A binder for this site has to solve a mixed chemical problem: it must cover nonpolar side chains and exposed backbone on a largely helical surface while accommodating both acidic and basic residues nearby. The target is an Hpt domain-containing protein from Afifella, possibly just one domain of it.

Target sequence: MQDDPLLPLKKRFAERCGSDLARLRQLSPHAIEDIPQIISLVHGLAGAGGTFGFPAVSDRASALEDLLGLEVAERQDVSGAYDDLCEELAKTRHPAD

Starting minibinder: SEKEAEQAAQLAHILRTLPEIYRYHAKKRIKRKVEKRKGLSDEQREEFRRELEEKAAIQFRGLAEEAAEVHAEENQ

Modelled complex:
Amino acid sequence: MQDDPLLPLKKRFAERCGSDLARLRQLSPHAIEDIPQIISLVHGLAGAGGTFGFPAVSDRASALEDLLGLEVAERQDVSGAYDDLCEELAKTRHPAD
Amino acid sequence: SEKEAEQAAQLAHILRTLPEIYRYHAKKRIKRKVEKRKGLSDEQREEFRRELEEKAAIQFRGLAEEAAEVHAEENQ
Repeated sequence: MQDDPLLPLKKRFAERCGSDLARLRQLSPHAIEDIPQIISLVHGLAGAGGTFGFPAVSDRASALEDLLGLEVAERQDVSGAYDDLCEELAKTRHPAD
Repeated sequence: SEKEAEQAAQLAHILRTLPEIYRYHAKKRIKRKVEKRKGLSDEQREEFRRELEEKAAIQFRGLAEEAAEVHAEENQ
């Protein structure tokens, strides 16, 4: 029996993490046409992750959002930040029971 | 039932307090983003903070709409 009143919202966020991971794996941070959708996804994850108990997702999404806000020439290791976020999202598919 | 009444009351409490929880985390994230941005004048830094705060307010409205939808679904 659970008494966590945030549970429905946390479950919905975890489902979003799964669908966002799948979408991010189809997109590329090096494809200019994909950037607007990537920014939209990471902005949502960065803003909601801490609230729903996934601070690492929020941190990784925020870091990638920061990089995508820079001039293209100044974006250091975008692929690494992208992979780090995907790794954190994948962890939400294996929660502690 | 008593269990259902408790869950409804807890969810209603969350919907009343969700703005405070969200704003707490948004304030911390905005502070970090502002501190990480180098080379800004004081005026530019304050403008950047205001832009981030406005984006957070828009995002919260979307989250609040989502929470209302989840609440309605859980009380069907």

All structures and shifts in binding described here come from computation, not from measurement. Each trial alters the baseline, the best design so far. The binder meets the target with two helices, and residues belong to the binder unless assigned to the target.

Problem. What happens with glutamate in place of Lys33, in helix 1?

Solution. The variant ranks far lower. Lys33 hydrogen-bonds to target Ser62 and forms salt bridges with target Glu65 and Asp66. Glutamate would bring negative charge to these acids, a likely reason that no reliable complex is predicted.

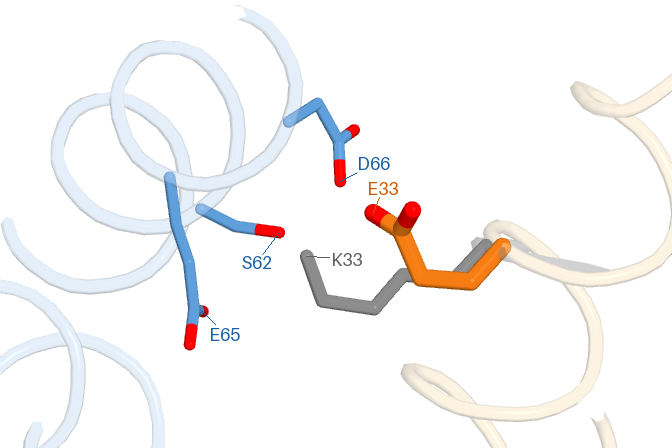
Glutamate in place of Lys33, overlaid on the baseline pose near target Ser62, Glu65 and Asp66, with the old side chain gray, the new orange and target residues blue. Here and below, any dashes link polar atoms that lie close in one sampled model; some don't hold up in repeat predictions, and the text doesn't count them.

Problem. How does glutamine in place of Arg29, in helix 1, fare?

Solution. It is expected to reduce affinity. Arg29 lies against target Ala46 and hydrogen-bonds to its backbone. Shorter, uncharged glutamine may be unable to do the same, and its binding arrangement is uncertain.

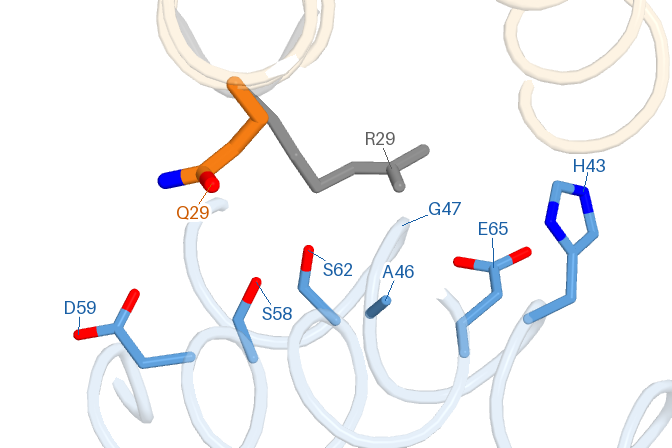
Glutamine in place of Arg29, overlaid on the baseline pose near target Ala46, Gly47 and Glu65.

Problem. What does valine in place of Thr17 do in helix 1?

Solution. This design ranks higher and becomes the baseline. Neither residue touches the target consistently, and His25 loses its packing against target Thr51, so contacts do not explain the gain. Valine swaps a hydroxyl for a methyl, which might suit the nonpolar neighbours on this helix.

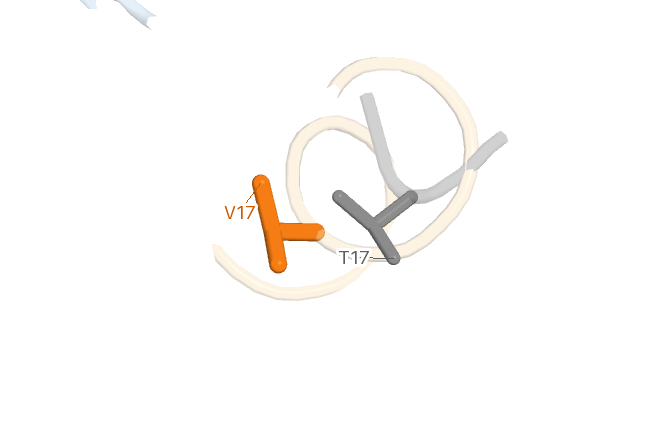
Valine in place of Thr17, with no target residue close enough to draw.

Problem. Helix 1 receives leucine in place of Ile14 and arginine in place of Leu18. What follows?

Solution. Predicted affinity falls sharply. In the baseline, Ile14 rests on target Pro5, while Leu18 grazes target Leu6, Thr51 and Phe52. The variant finds no convincing placement. A charge in this oily patch is a plausible cause, though the two changes cannot be separated.

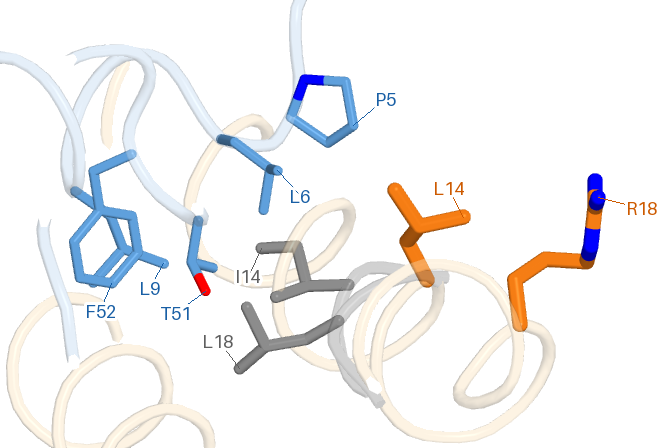
Leucine in place of Ile14 and arginine in place of Leu18, overlaid on the baseline pose near target Pro5, Leu6 and Phe52.

Problem. What comes of alanine in place of Ile21, in helix 1, with tyrosine in place of Phe48, in helix 2?

Solution. The ranking is about level, so the baseline stays. Ile21 packs against target Thr51, whereas alanine only skims target Leu6 and Thr51. Position 48 makes no lasting target contact either way. Lys36 loses its salt bridge to target Asp66, but Val17 settles onto target Pro5 and Leu6 and His25 regains target Thr51, perhaps compensating.

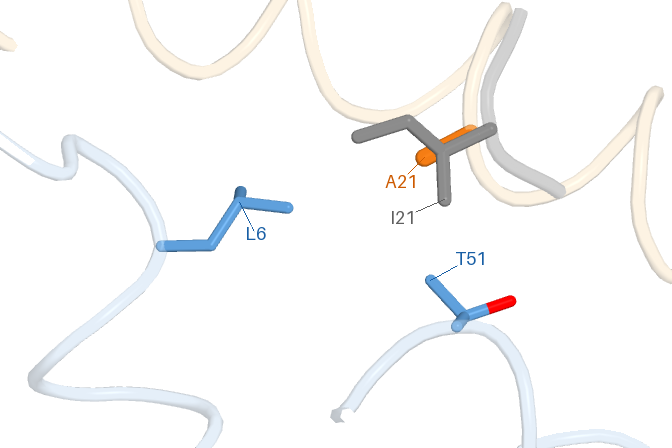
Alanine in place of Ile21, beside target Leu6 and Thr51.

Problem. What is the effect of asparagine in place of Gln10, in helix 1?

Solution. The design ranks lower. Gln10 has no regular target partner, and asparagine merely brushes target Pro5, while Lys33 loses its hydrogen bond to target Ser62. Asparagine's weaker preference for helices could contribute.

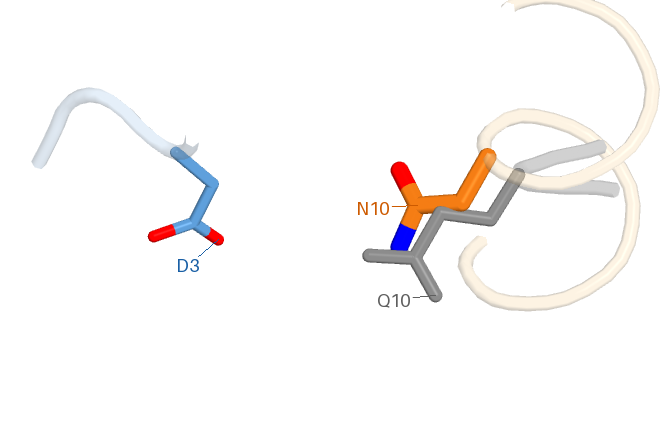
Asparagine in place of Gln10, near target Asp3.

Problem. How does aspartate in place of Glu66, in helix 2, compare?

Solution. Affinity is expected to drop. In this baseline Glu66 lightly touches target Leu9 and Arg12, and aspartate keeps only the faint Leu9 contact. The charge is the same, so shorter reach probably matters. A new hydrogen bond from Arg32 to target Ser62 does not make up the difference.

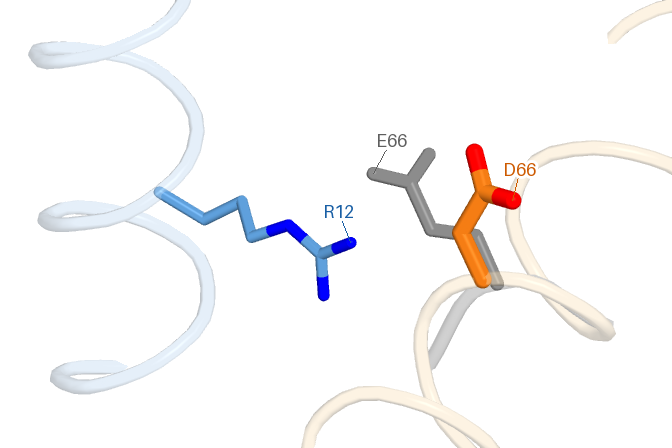
Aspartate in place of Glu66, beside target Arg12.

Problem. What about serine in place of Glu74, near the end of helix 2?

Solution. This ranks below the baseline. Glu74 leans on target Pro8, a contact that serine loses, although His25 recovers its packing on target Thr51. The methylene groups of a long polar side chain can cover a proline ring, and serine seems too short.

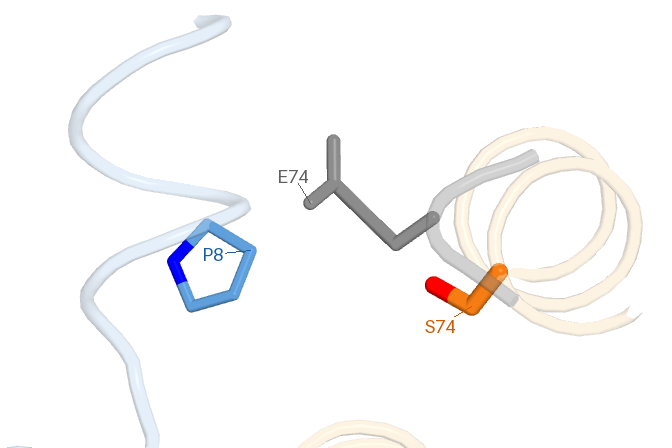
Serine in place of Glu74, beside target Pro8.

Problem. Phenylalanine in place of Ile14, in helix 1, accompanies asparagine in place of Gln59, in helix 2. What results?

Solution. A large loss of affinity is predicted. Ile14 covers target Pro5, and Gln59 lies over target Gly47 while hydrogen-bonding to the backbone of target His43. No dependable pose emerges for the variant. The ring may crowd one site, or the shorter amide may fall short at the other.

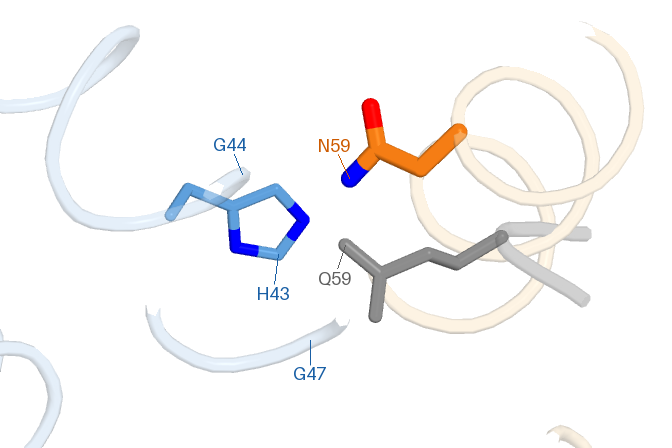
Asparagine in place of Gln59, near target His43, Gly44 and Gly47.

Problem. How does the binder respond to leucine in place of Gln10?

Solution. It ranks much lower, and its position on the target becomes uncertain. Gln10 has no stable target contact to lose, so the contacts leave this unexplained. Leucine favors helices, so helix preference alone cannot account for both results here.

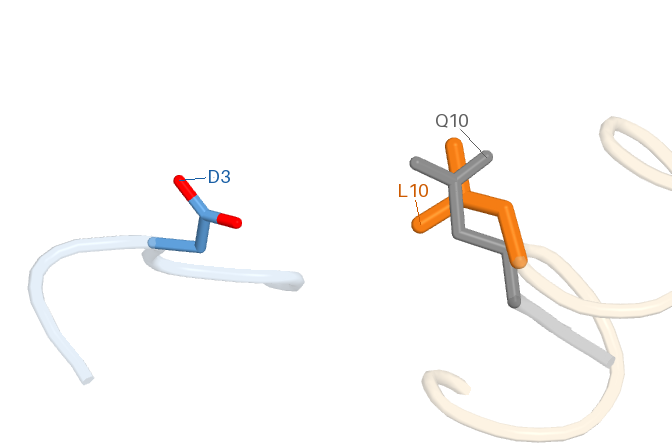
Leucine in place of Gln10, near target Asp3.

Problem. Helix 1 takes lysine in place of Arg32, while helix 2 takes phenylalanine in place of Ala67 and arginine in place of Glu73. What is the outcome?

Solution. The combination is expected to reduce affinity greatly. In the baseline, Arg32 just reaches target Asp59, Ala67 sits against target Leu9, and Glu73 forms a salt bridge with target Arg12. The variant cannot be placed with confidence. Crowding at 67 and repulsion at 73 are both possible, but neither is isolated.

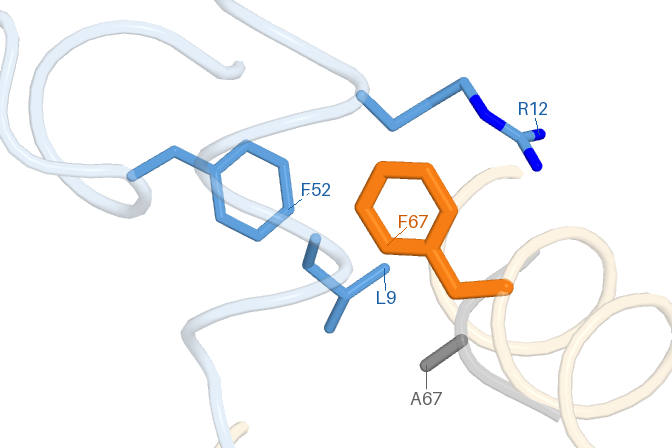
Phenylalanine in place of Ala67, overlaid on the baseline pose near target Leu9, Arg12 and Phe52.

Problem. What happens with asparagine in place of Lys33?

Solution. The ranking drops steeply. Short, neutral asparagine cannot reproduce lysine's salt bridges to target Glu65 and Asp66, and no trustworthy complex appears. Together with the glutamate result, this suggests that the position needs a long, positive side chain, beyond simply avoiding repulsion.

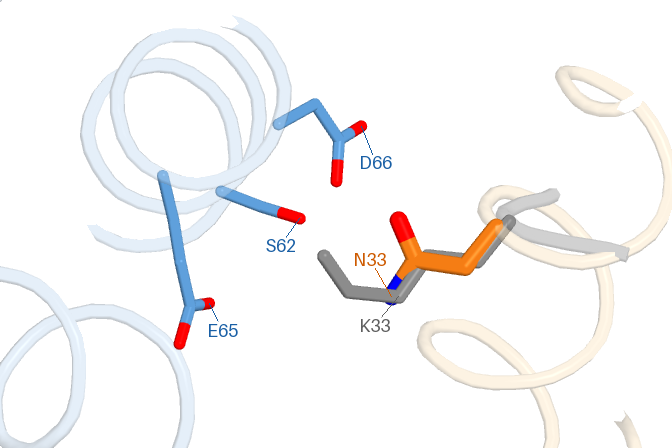
Asparagine in place of Lys33, overlaid on the baseline pose near target Ser62, Glu65 and Asp66.

Problem. What does serine in place of Ile21 do?

Solution. It is expected to reduce affinity. Packing on target Thr51 fades to a light touch on that residue and target Leu6. Val17 and His25 gain the same contacts as in the alanine trial, so the hydroxyl may be unwelcome here, although that trial also changed position 48.

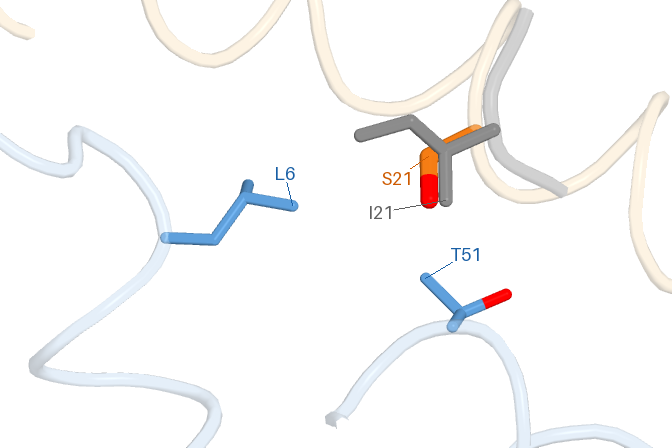
Serine in place of Ile21, beside target Leu6 and Thr51.

Problem. How does the design fare with asparagine in place of Ile21, phenylalanine in place of Tyr22, also in helix 1, and arginine in place of Gln59?

Solution. It ranks far below the baseline, with no well-defined pose. Ile21 normally packs on target Thr51, Tyr22 grazes target Gly47 and Thr51, and Gln59 bonds to the target His43 backbone. Polarity at 21 or bulk and charge at 59 could be responsible, but the trial cannot say which.

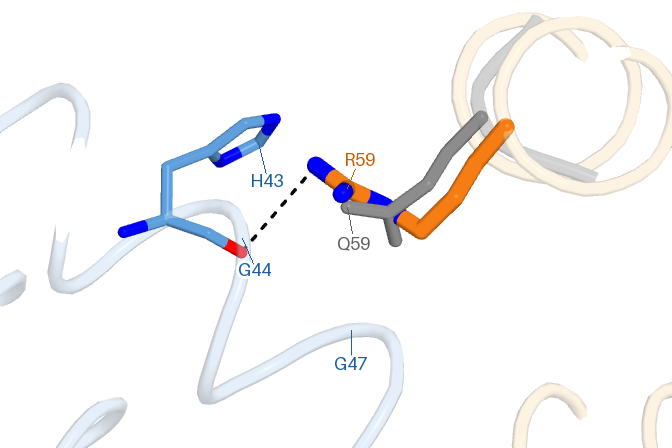
Arginine in place of Gln59, near target His43, Gly44 and Gly47.

Problem. What is the effect of valine in place of Ile21?

Solution. This change is expected to enhance affinity and joins the baseline. Isoleucine packs on target Thr51, but valine packs on both Thr51 and target Leu6, which Val17 now also reaches. Losing one carbon while staying nonpolar apparently allows a closer fit.

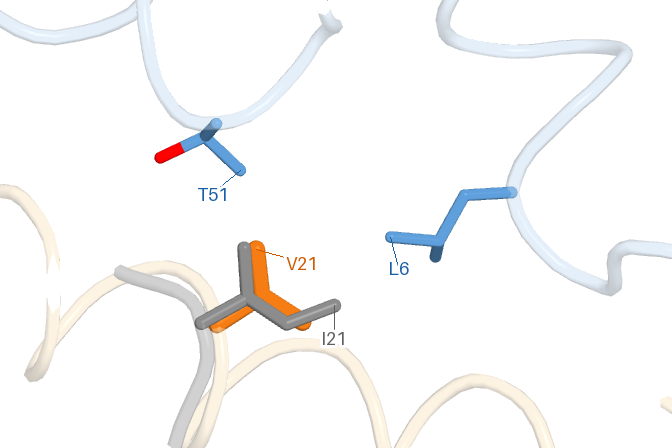
Valine in place of Ile21, beside target Leu6 and Thr51.

Problem. What follows from arginine in place of Glu20 and phenylalanine in place of Tyr22, both in helix 1?

Solution. The pair ranks higher, and both changes are kept. Position 20 holds no consistent target contact with either charge, and phenylalanine skims target Gly47 and Thr51 just as tyrosine does. The contacts offer no explanation, and neither change can be credited alone. Still, Phe22 now looks a less likely cause of the earlier three-change loss.

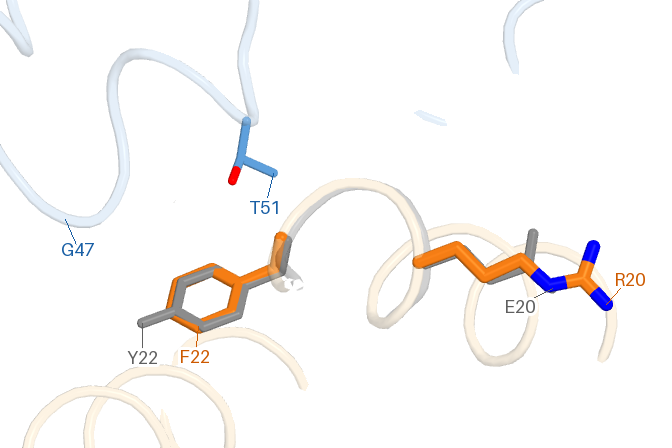
Arginine in place of Glu20 and phenylalanine in place of Tyr22, with target Gly47 and Thr51.

Problem. Histidine in place of Arg29 comes with valine in place of Leu63 and arginine in place of Val70, the latter two in helix 2. What happens?

Solution. Expected affinity is much reduced, and the modelled complex is unreliable. The changes disturb Arg29's bond to the target Ala46 backbone, Leu63's packing on target Ala48 and Phe52, and Val70's on target Pro8, Leu9 and Arg12. Shorter side chains may leave gaps, and Arg70 may repel target Arg12, but their shares are unknown.

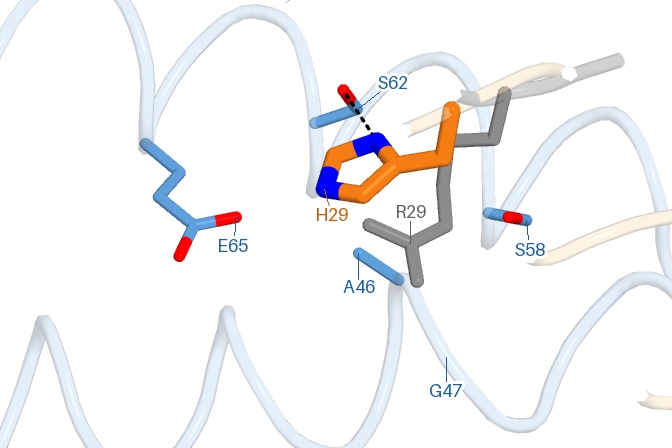
Histidine in place of Arg29, near target Ala46, Gly47 and Glu65.

Problem. What comes of tyrosine in place of Pro19, in helix 1, phenylalanine in place of His25, also in helix 1, and tyrosine in place of Leu63?

Solution. The variant ranks higher and becomes the baseline. Tyr63 keeps leucine's packing on target Ala48 and Phe52 and adds a hydrogen bond to the Ala48 backbone. Phe25 still covers target Gly50 and Thr51, without histidine's bond to the Gly50 backbone. Position 19 has no steady target partner, though removing proline may stabilize the helix. Elsewhere, Arg32 switches its salt bridge from target Asp59 to Asp66, Ile14 leaves target Pro5, and Arg29 loses its bond to target Ala46. The gain belongs to the three changes jointly.

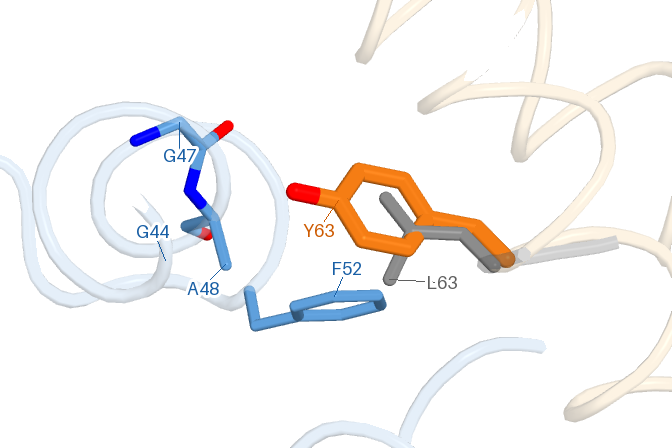
Tyrosine in place of Leu63, near target Gly44, Gly47, Ala48 and Phe52.

Problem. How do glutamine in place of Arg32, leucine in place of Lys33 and serine in place of Val70 perform together?

Solution. They rank far lower. Positions 32 and 33 lose their salt bridges to target Asp66 and Glu65, respectively. Val70 packs on target Leu9 and Arg12, whereas serine only grazes target Pro8 and Arg12. Gln59 also loses its bond to target His43, and Glu66 its packing on target Leu9 and Arg12. Weakening both ends of the interface probably explains the drop.

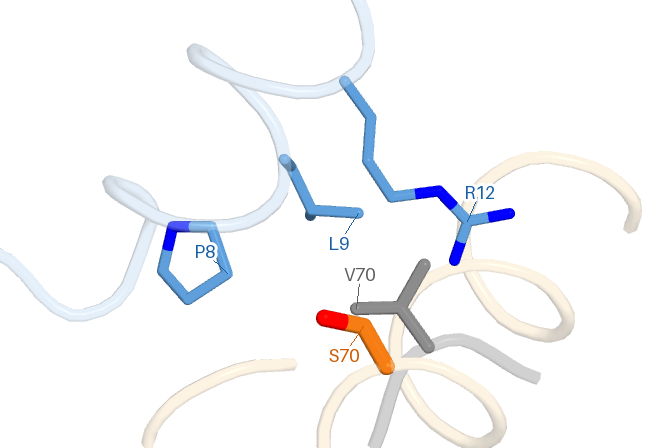
Serine in place of Val70, near target Pro8, Leu9 and Arg12.

The best design overall carries Val17, Tyr19, Arg20, Val21, Phe22, Phe25 and Tyr63. It ranks far higher than the start, and its interface is predicted with confidence.

Final sequence: SEKEAEQAAQLAHILRVLYRVFRYFAKKRIKRKVEKRKGLSDEQREEFRRELEEKAAIQFRGYAEEAAEVHAEENQ

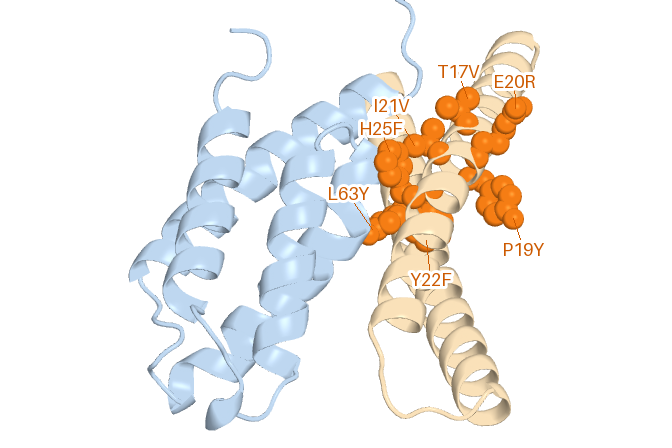
The final complex, with the target pale blue, the binder pale orange and side chains that differ from the start as orange spheres.

For this target, the predictions favor a nonpolar centre flanked by complementary charges. Compact hydrophobic side chains at 17, 18 and 21 cover target Pro5, Leu6, Thr51 and Phe52. Aromatic rings at 25 and 63 suit the flat stretch from target Ala48 to Phe52, with Tyr63 bonding to backbone, although they were only tried together. Gln59 supplies a hydrogen bond to target His43.

On one flank, long basic residues at 29, 32, 33 and 36 meet target Glu65 and Asp66, with the clearest evidence for Lys33. On the other, Glu66 pairs with target Arg12 and Arg16, small nonpolar Ala67 and Val70 cover target Leu9, and Glu74 reaches target Pro8. The predictions argue against removing the positive charge at 29 or 33, shortening 66 or 74, putting polar groups at 21, and replacing Gln10, even though it makes no steady contact.